User: What is the target, and where does the binder sit on it?

Advisor: It is an AsnC family transcriptional regulator from Candidatus Woesearchaeota, possibly just one domain of the protein. The site lies mostly on beta strands, with some adjoining loop residues, and mixes hydrophobic side chains with polar and charged ones.

User: Here is the target sequence: MTAAMHWGDPLISAFVLIAVRAGREKKVLNEIQGVKGIEFVNELYGEWDLIAKLEGEQLEAIDHIISDDIRTNPDVKLTSTMIVAR

And here is the starting binder, a nanobody: QVQLVQSGGGLVQAGGSLRLSCAASVRDVTLVEAGWYRQAPGKQRELVADIALNGRTNYADSGKGRFTISRDNAKNTVYLQMNRLKPEDTAVYYCHAIILRGEISEAWGQGTQVTVSS

Modelled complex:
Amino acid sequence: MTAAMHWGDPLISAFVLIAVRAGREKKVLNEIQGVKGIEFVNELYGEWDLIAKLEGEQLEAIDHIISDDIRTNPDVKLTSTMIVAR
Amino acid sequence: QVQLVQSGGGLVQAGGSLRLSCAASVRDVTLVEAGWYRQAPGKQRELVADIALNGRTNYADSGKGRFTISRDNAKNTVYLQMNRLKPEDTAVYYCHAIILRGEISEAWGQGTQVTVSS
Repeated sequence: MTAAMHWGDPLISAFVLIAVRAGREKKVLNEIQGVKGIEFVNELYGEWDLIAKLEGEQLEAIDHIISDDIRTNPDVKLTSTMIVAR
Repeated sequence: QVQLVQSGGGLVQAGGSLRLSCAASVRDVTLVEAGWYRQAPGKQRELVADIALNGRTNYADSGKGRFTISRDNAKNTVYLQMNRLKPEDTAVYYCHAIILRGEISEAWGQGTQVTVSS
């Protein structure tokens, strides 16, 4: 019964809330939206500035994107992640 | 504690149309991603369609060309227009969303039966 779940849809999704330095929202969005594994990035209204949807085959891939492609950005102050298993 | 409240559904003859609605129970939320899944008796739940905050849509092959997902952000509501319905579309349809209200959460609607008779 696992064959259908194996085909082309083993991905883990994560939603990452991102707080950035004031006025840097569009800059950070543009810098990260092209990163492999980030499905979309959108500006938010409220206490968080951006939200990104990440997809990866493993949690390690998700963690790599967050640590190496998002948190390394000097304008990113804080991130908060929710993992969604599909 | 945000709830998704579904409406629409019911019994329709083949070739007919139905519109499903799914609304967040409170106004002060953002639907980061929302959509519908369906489950027929004895089958695994499957994605039907989803729509992201930026308006991007994704459709399963089974309903592509017949189903249209849309959203009304002022009402925190997502719609699934289902045209040219077939008996094979008979299932319970569940709304699903990723919701931001201070923090991110996942929510499912209560489910609505869609029955397509020949």

How should I read the comparisons?

Advisor: Every structure and outcome here comes from computer prediction, with nothing measured in a lab. Each variant is built on and compared with the baseline, the best design up to that point. Mutations are always in the binder, and numbering is sequential along each chain, with no antibody scheme.

User: What happens with Arg56 to Lys in CDR2 and Ile104 to Asn in CDR3?

Advisor: Predicted binding is much weaker, and the variant cannot be placed reliably. In the baseline, Arg56 hydrogen-bonds to the backbone of target Glu39, while Ile104 rests against the target's Phe15, Leu17, Ile51 and Met82. Polar Asn probably suits that greasy patch badly, though the shorter Lys may also contribute.

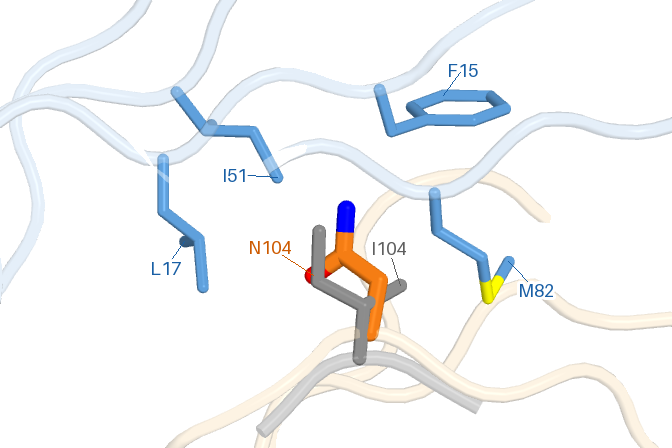
Ile104 to Asn, laid onto the baseline pose near target Phe15, Leu17, Ile51 and Met82, with the old side chain gray, the new one orange and target residues blue. These views use one predicted model apiece and draw its polar contacts as dashes; some don't hold up in repeat predictions, and the text doesn't count them.

User: What about Thr30 to Val in CDR1?

Advisor: Predicted binding is essentially unchanged, so the baseline stays. Neither residue makes lasting contact with the target, which may be why trading a hydroxyl for a methyl matters little. Binder Glu33 is no longer close to the like-charged target Glu39, with no evident benefit.

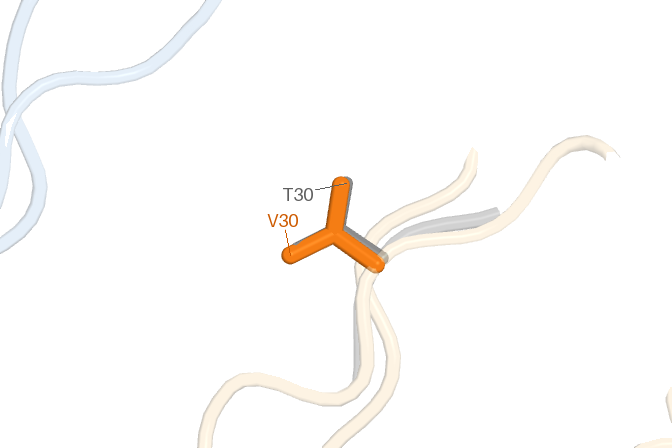
Thr30 to Val, with no target residue close enough to draw.

User: And Asp50 to Pro and Ala52 to Phe in CDR2, with Ile98 to Leu in CDR3?

Advisor: This is a poorer predicted binder. Ala52 sat against target Phe40, but the bulky Phe only grazes it and target Lys53. Leu98 keeps target Phe15 and loses Met82, while position 50 stays out of contact. The pose shifts, bringing binder Leu53 and Asn54 onto target Phe40 as Val32 leaves it, and Arg56 loses its hydrogen bond. Any of the mutations could be responsible.

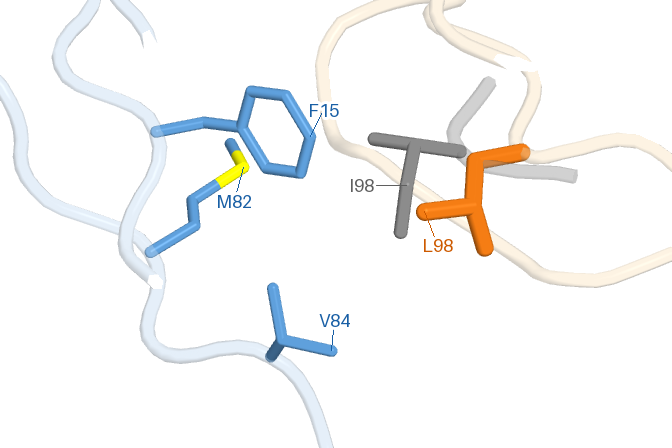
Ile98 to Leu, with target Phe15, Met82 and Val84.

User: How do Val32 to Tyr in CDR1, Ala52 to Leu and Ile104 to Tyr fare?

Advisor: They make a much poorer predicted binder, with no dependable pose. Val32 nestled against the target's Phe15, Phe40 and Ile51, Ala52 against Phe40, and Ile104 in the hydrophobic patch. Each replacement is larger, so crowding is plausible, but its source cannot be singled out.

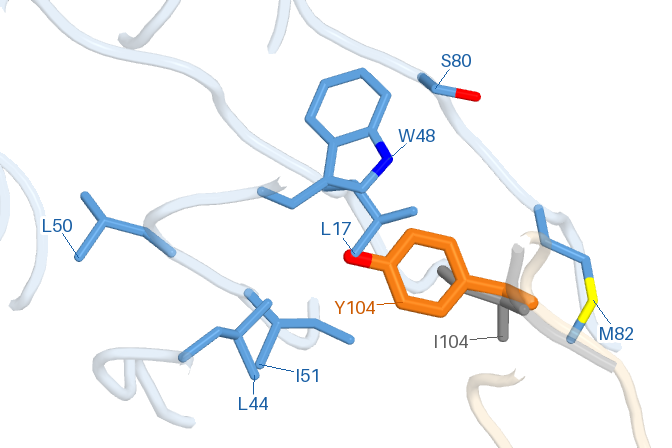
Ile104 to Tyr, laid onto the baseline pose among target residues including Leu17, Leu44, Ile51 and Met82.

User: What does Glu33 to Asp in CDR1 do alone?

Advisor: Predicted binding is weaker. Like Glu, Asp forms a salt bridge with target Lys53, and it also touches Phe15 and avoids Glu39. However, binder Val32 loses target Phe40, Ile98 loses Met82 and Ile104 loses Ile51. The shorter side chain may keep the bridge at the expense of nearby packing.

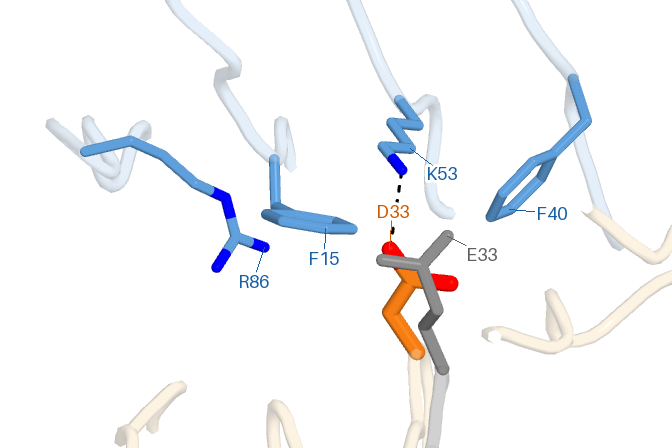
Glu33 to Asp, with target Phe15, Phe40, Lys53 and Arg86.

User: Suppose we combine Val32 to Ile with Ile98 to Trp?

Advisor: Predicted binding is stronger, and this becomes the baseline. Ile32 keeps Val's contacts with target Phe15, Phe40 and Ile51. Trp98 retains target Phe15 and Met82 and extends to Val84, although binder Ile104 loses target Ile51. Covering more hydrophobic surface probably helps, but the credit belongs to the pair.

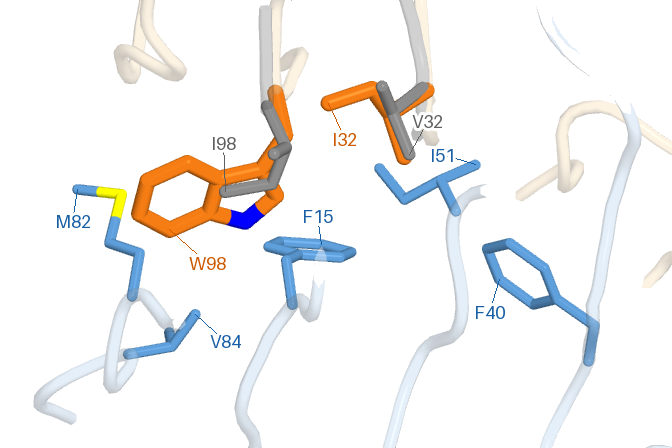
Val32 to Ile and Ile98 to Trp, with target Phe15, Phe40, Ile51, Met82 and Val84.

User: What about Val29 to Ala in CDR1 and Asn54 to Asp in CDR2?

Advisor: The variant is a poorer predicted binder. Asn54 only brushed target Phe40 and Asn42, whereas Asp54 makes a backbone hydrogen bond to Asn42. Position 29 has no steady contact before or after. The contacts don't explain the decline, though trimming Val29 might unsettle its loop.

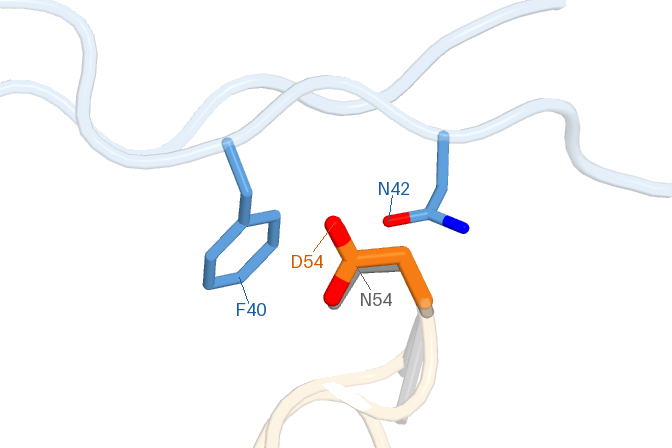
Asn54 to Asp, with target Phe40 and Asn42.

User: And returning Ile32 to Val, along with Ala52 to Gln?

Advisor: Predicted binding weakens. Val32 holds target Phe40 and Ile51 but lets go of Phe15, and Gln52 lies against Phe40 as Ala did. Binder Asn54 gains a hydrogen bond to target Asn42, but Arg56 loses its own and Ile104 slips off target Leu17. Thinner hydrophobic packing may be the cost, from either mutation.

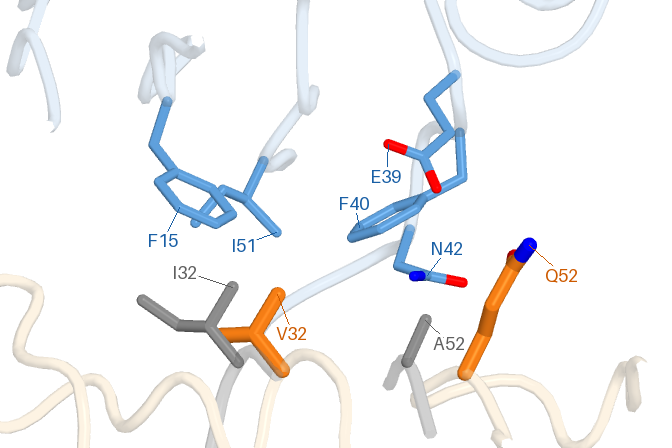
Ile32 to Val and Ala52 to Gln, with target Phe15, Glu39, Phe40, Asn42 and Ile51.

User: How about Glu33 to Ser, Arg56 to Phe and, in CDR3, Gly102 to Gln?

Advisor: Together they give weaker predicted binding. Ser33 cannot form the salt bridge with target Lys53 and merely skims Phe15. Phe56 gives up the hydrogen bond to the backbone of target Glu39, and position 102 remains out of contact. Losing those polar links is a likely explanation.

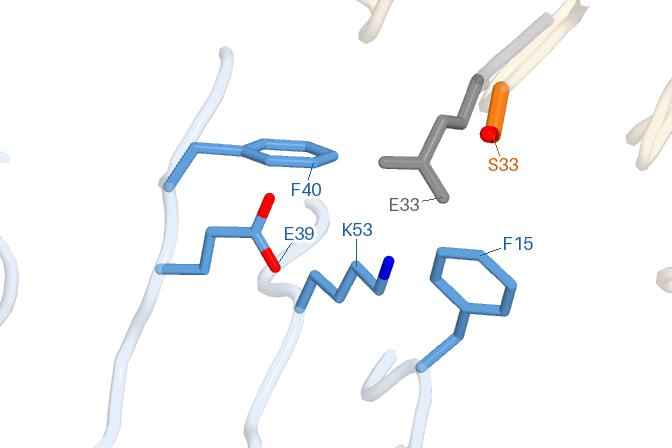
Glu33 to Ser, with target Phe15, Glu39, Phe40 and Lys53.

User: What comes of Thr30 to Val, Ala52 to Ile and Asn54 to Asp?

Advisor: This is a better predicted binder, and all three mutations enter the baseline. Ile52 offers target Phe40 a larger hydrophobic partner than Ala. Asp54 hydrogen-bonds to and leans on target Asn42, which Asn hardly reached. Position 30 just brushes target Leu44 either way, and binder Glu33 packs less against target Lys53. Asp54 also appeared in a poorer variant, so its value may depend on its neighbors.

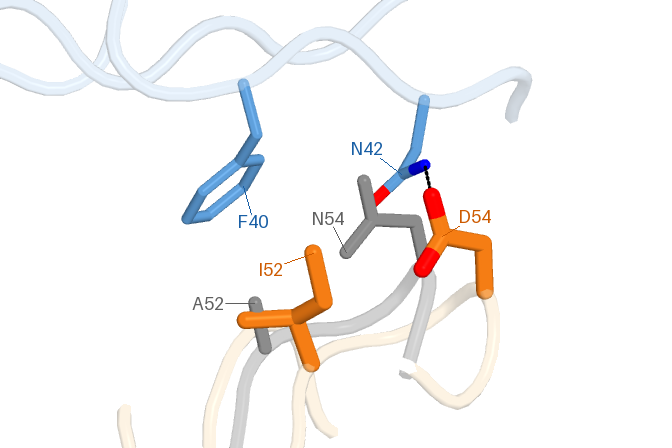
Asn54 to Asp and Ala52 to Ile, with target Phe40 and Asn42.

User: What about Leu53 to Arg and Asp54 to Asn in CDR2, plus Leu100 to Tyr in CDR3?

Advisor: Predicted binding is far weaker. Leu53 and Asp54 both engaged target Asn42; their replacements scarcely touch it, and the hydrogen bond is gone. Tyr100 keeps Leu's contacts with target Leu17 and Leu44 and adds Trp48. Binder Ile104 regains target Ile51, but Ile32 loses Phe15. The loosened hold on Asn42 may outweigh the additions.

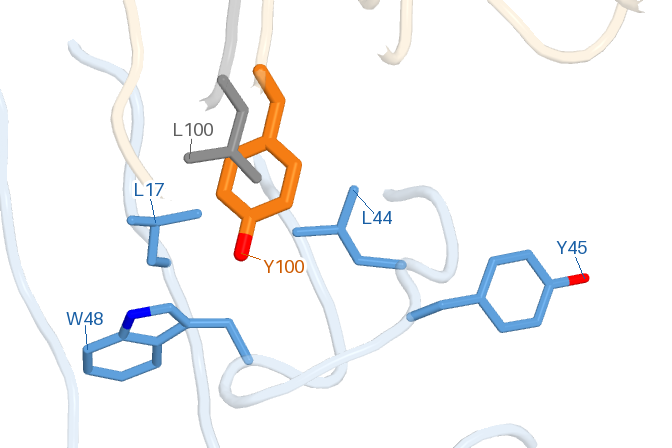
Leu100 to Tyr, with target Leu17, Leu44, Tyr45 and Trp48.

User: And Leu53 to Phe with Ile104 to Leu?

Advisor: The result is a much poorer predicted binder. Phe53 stays against target Asn42 and also reaches Tyr45. Leu104 keeps target Phe15 and Met82 but loses Leu17. Leu branches farther from the backbone than Ile and may fit this patch less well, though Phe53 could equally be at fault.

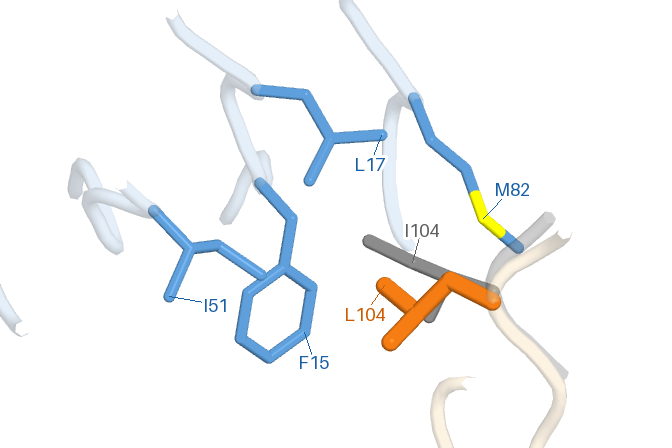
Ile104 to Leu, with target Phe15, Leu17, Ile51 and Met82.

User: What does Ile104 to Tyr do by itself?

Advisor: Predicted binding is much weaker, and no reliable pose emerges. Ile104 fitted against target Phe15, Leu17 and Met82, and this time the loss traces to that position alone. A large ring with a polar tip apparently cannot replace a compact aliphatic side chain there.

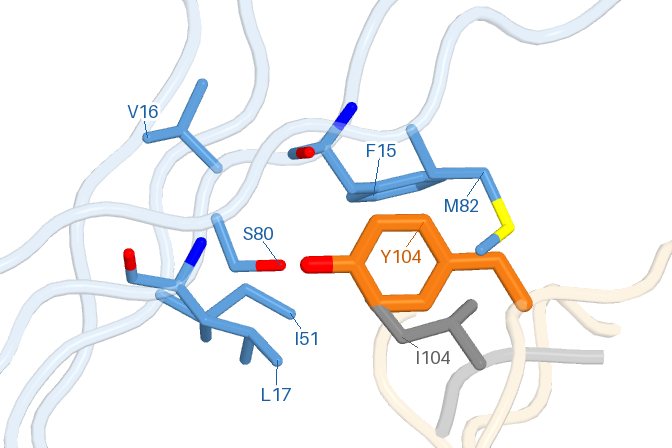
Ile104 to Tyr, with target residues including Phe15, Leu17, Ile51 and Met82.

User: And Asp50 to Leu on its own?

Advisor: It gives stronger predicted binding and joins the baseline. Neither Asp nor Leu touches the target consistently, so direct contacts don't account for the gain. Replacing a charge with a hydrophobic side chain might support the neighboring binding loops, but that is conjecture.

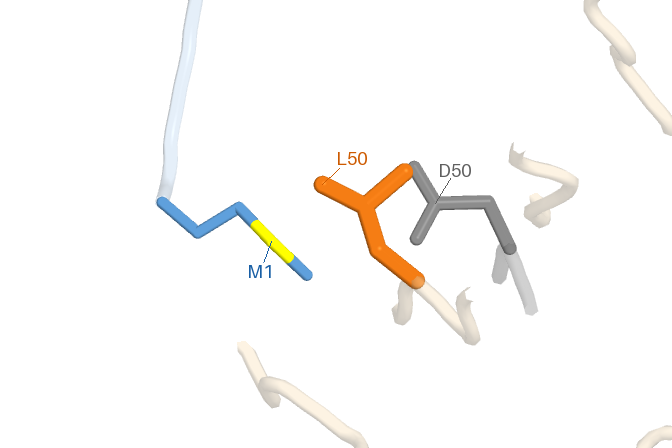
Asp50 to Leu, with target Met1.

User: What about Glu103 to Arg in CDR3?

Advisor: Predicted binding stays about the same, and the baseline keeps Glu. Neither side chain has a stable target partner, which probably explains why reversing the charge is tolerated right beside binder Ile104.

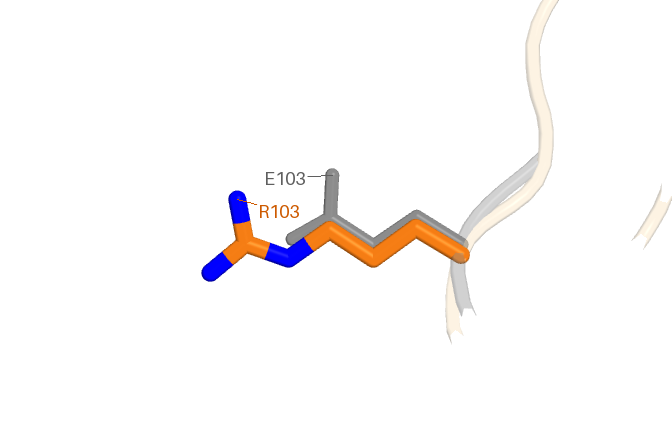
Glu103 to Arg, with no target residue near enough to show.

User: How do Leu53 to Phe and Asn58 to His, both in CDR2, turn out?

Advisor: The variant is a far poorer predicted binder. Phe53 again adds target Tyr45 to Leu's contact with Asn42, but His58 abandons target Met1, where Asn rested, and binder Leu100 loses target Leu44. Both variants carrying Phe53 do much worse, which casts suspicion on the ring without isolating it.

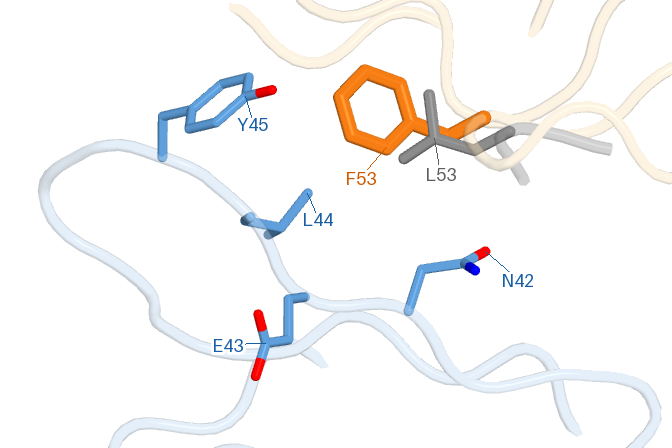
Leu53 to Phe, with target Asn42, Glu43, Leu44 and Tyr45.

User: What if we take Leu50 to Ser, Ile52 to Gln and Asp54 to Thr?

Advisor: Predicted binding becomes much weaker. Gln52 keeps target Phe40 and hydrogen-bonds to Glu39, but loses Ile's contact with Met1. Thr54 trades the hydrogen bond to target Asn42 for contact with Phe40, and Ser50, like Leu, has no steady partner. The pose moves, and binder Ile32 and Glu33 come off target Phe40. Polar replacements seem to disturb the fit around that ring.

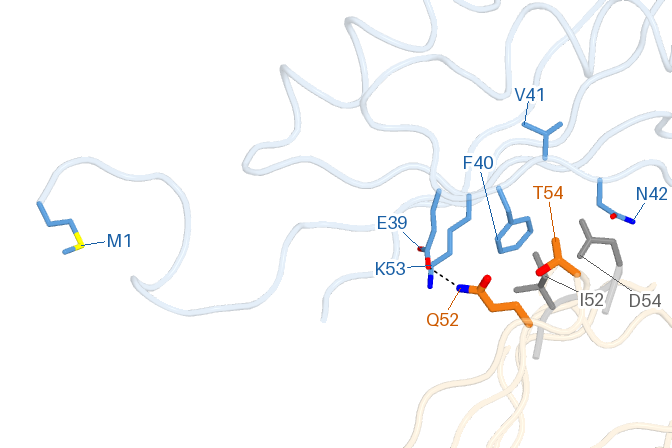
Ile52 to Gln and Asp54 to Thr, with target residues including Met1, Glu39, Phe40 and Asn42.

User: And Val30 to Gln, Ile52 to Lys and Leu53 to Lys?

Advisor: That makes a poorer predicted binder. In a shifted pose, Gln30 meets target Leu44, which Val only grazed, and hydrogen-bonds to the backbone of Tyr45. Binder Lys53 adds hydrogen bonds with target Asn42 and Glu43, plus contact with Leu44. Lys52 keeps target Phe40 but loses Met1. The new bonds may not repay the cost of stripping water from charged side chains.

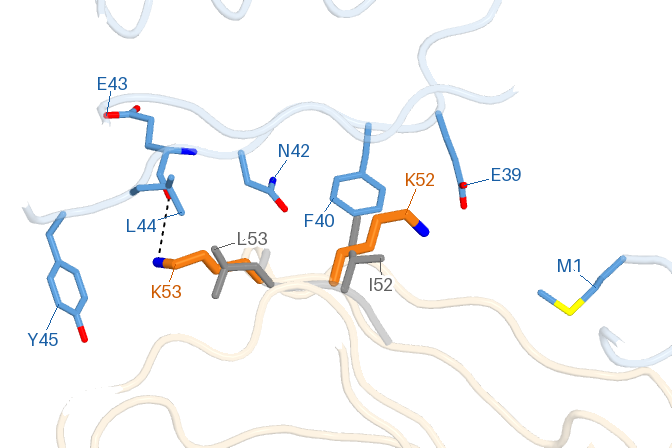
Leu53 to Lys and Ile52 to Lys, with target residues including Met1, Phe40, Asn42, Glu43 and Leu44.

User: What does Asp54 to Glu do?

Advisor: Predicted binding is weaker. Glu still touches target Asn42 but loses Asp's hydrogen bond, and binder Arg56 regaining its bond to the backbone of target Glu39 does not compensate. With the charge unchanged, the extra methylene probably carries the carboxylate out of position.

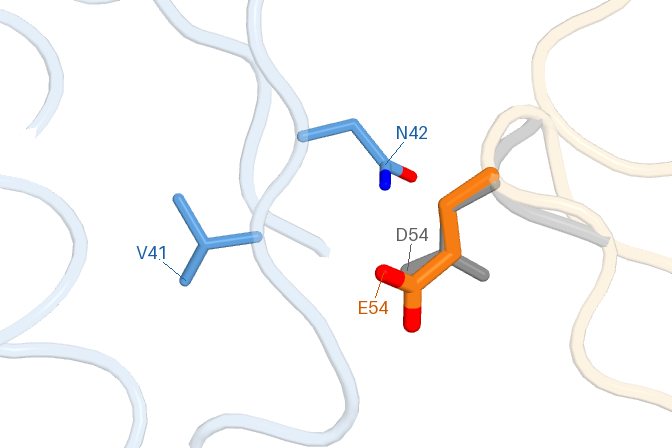
Asp54 to Glu, with target Val41 and Asn42.

User: Which design is best overall?

Advisor: It is the one carrying Thr30 to Val, Val32 to Ile, Asp50 to Leu, Ala52 to Ile, Asn54 to Asp and Ile98 to Trp. Its predicted binding is far stronger than the starting design's, and its interface is modelled with confidence.

Its sequence is: QVQLVQSGGGLVQAGGSLRLSCAASVRDVVLIEAGWYRQAPGKQRELVALIILDGRTNYADSGKGRFTISRDNAKNTVYLQMNRLKPEDTAVYYCHAWILRGEISEAWGQGTQVTVSS

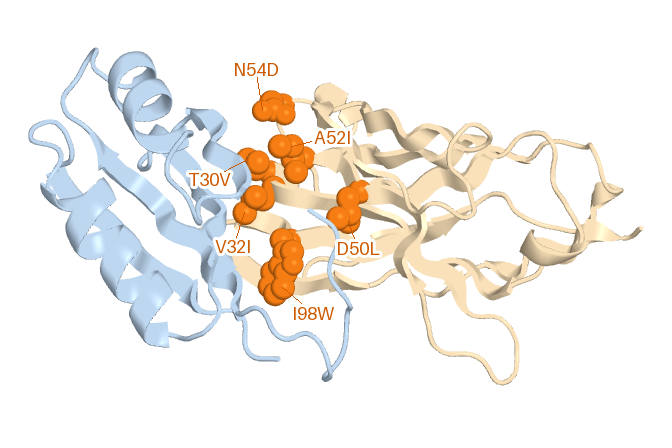
The whole final complex, with the target pale blue, the binder pale orange and side chains that differ from the start as orange spheres.

User: So what does this target want from a binder?

Advisor: The predictions favor closely fitted hydrophobic side chains across its strands. Binder Ile104 covers target Phe15, Leu17 and Met82, Ile32 meets Phe15, Phe40 and Ile51, and Leu100 spans Leu17 and Leu44. There is room for binder Trp98 over target Phe15 and Val84, and for Ile52 against Phe40 and Met1, which binder Asn58 also touches. Leu is favored over Asp at binder position 50, despite lacking steady contact.

For polar contacts, length seems to matter as well as charge. The predictions prefer binder Glu33 for the salt bridge to target Lys53, and binder Asp54, beside Leu53, for the hydrogen bond to target Asn42.

They argue most directly against Tyr at binder position 104, Asp at 33 and Glu at 54. With less certainty, since these came in combinations, they discourage other replacements for Ile104, polar or aromatic residues at 52, and aromatic or positively charged ones at 53. Extra contacts are a poor guide when they come at the expense of the existing fit.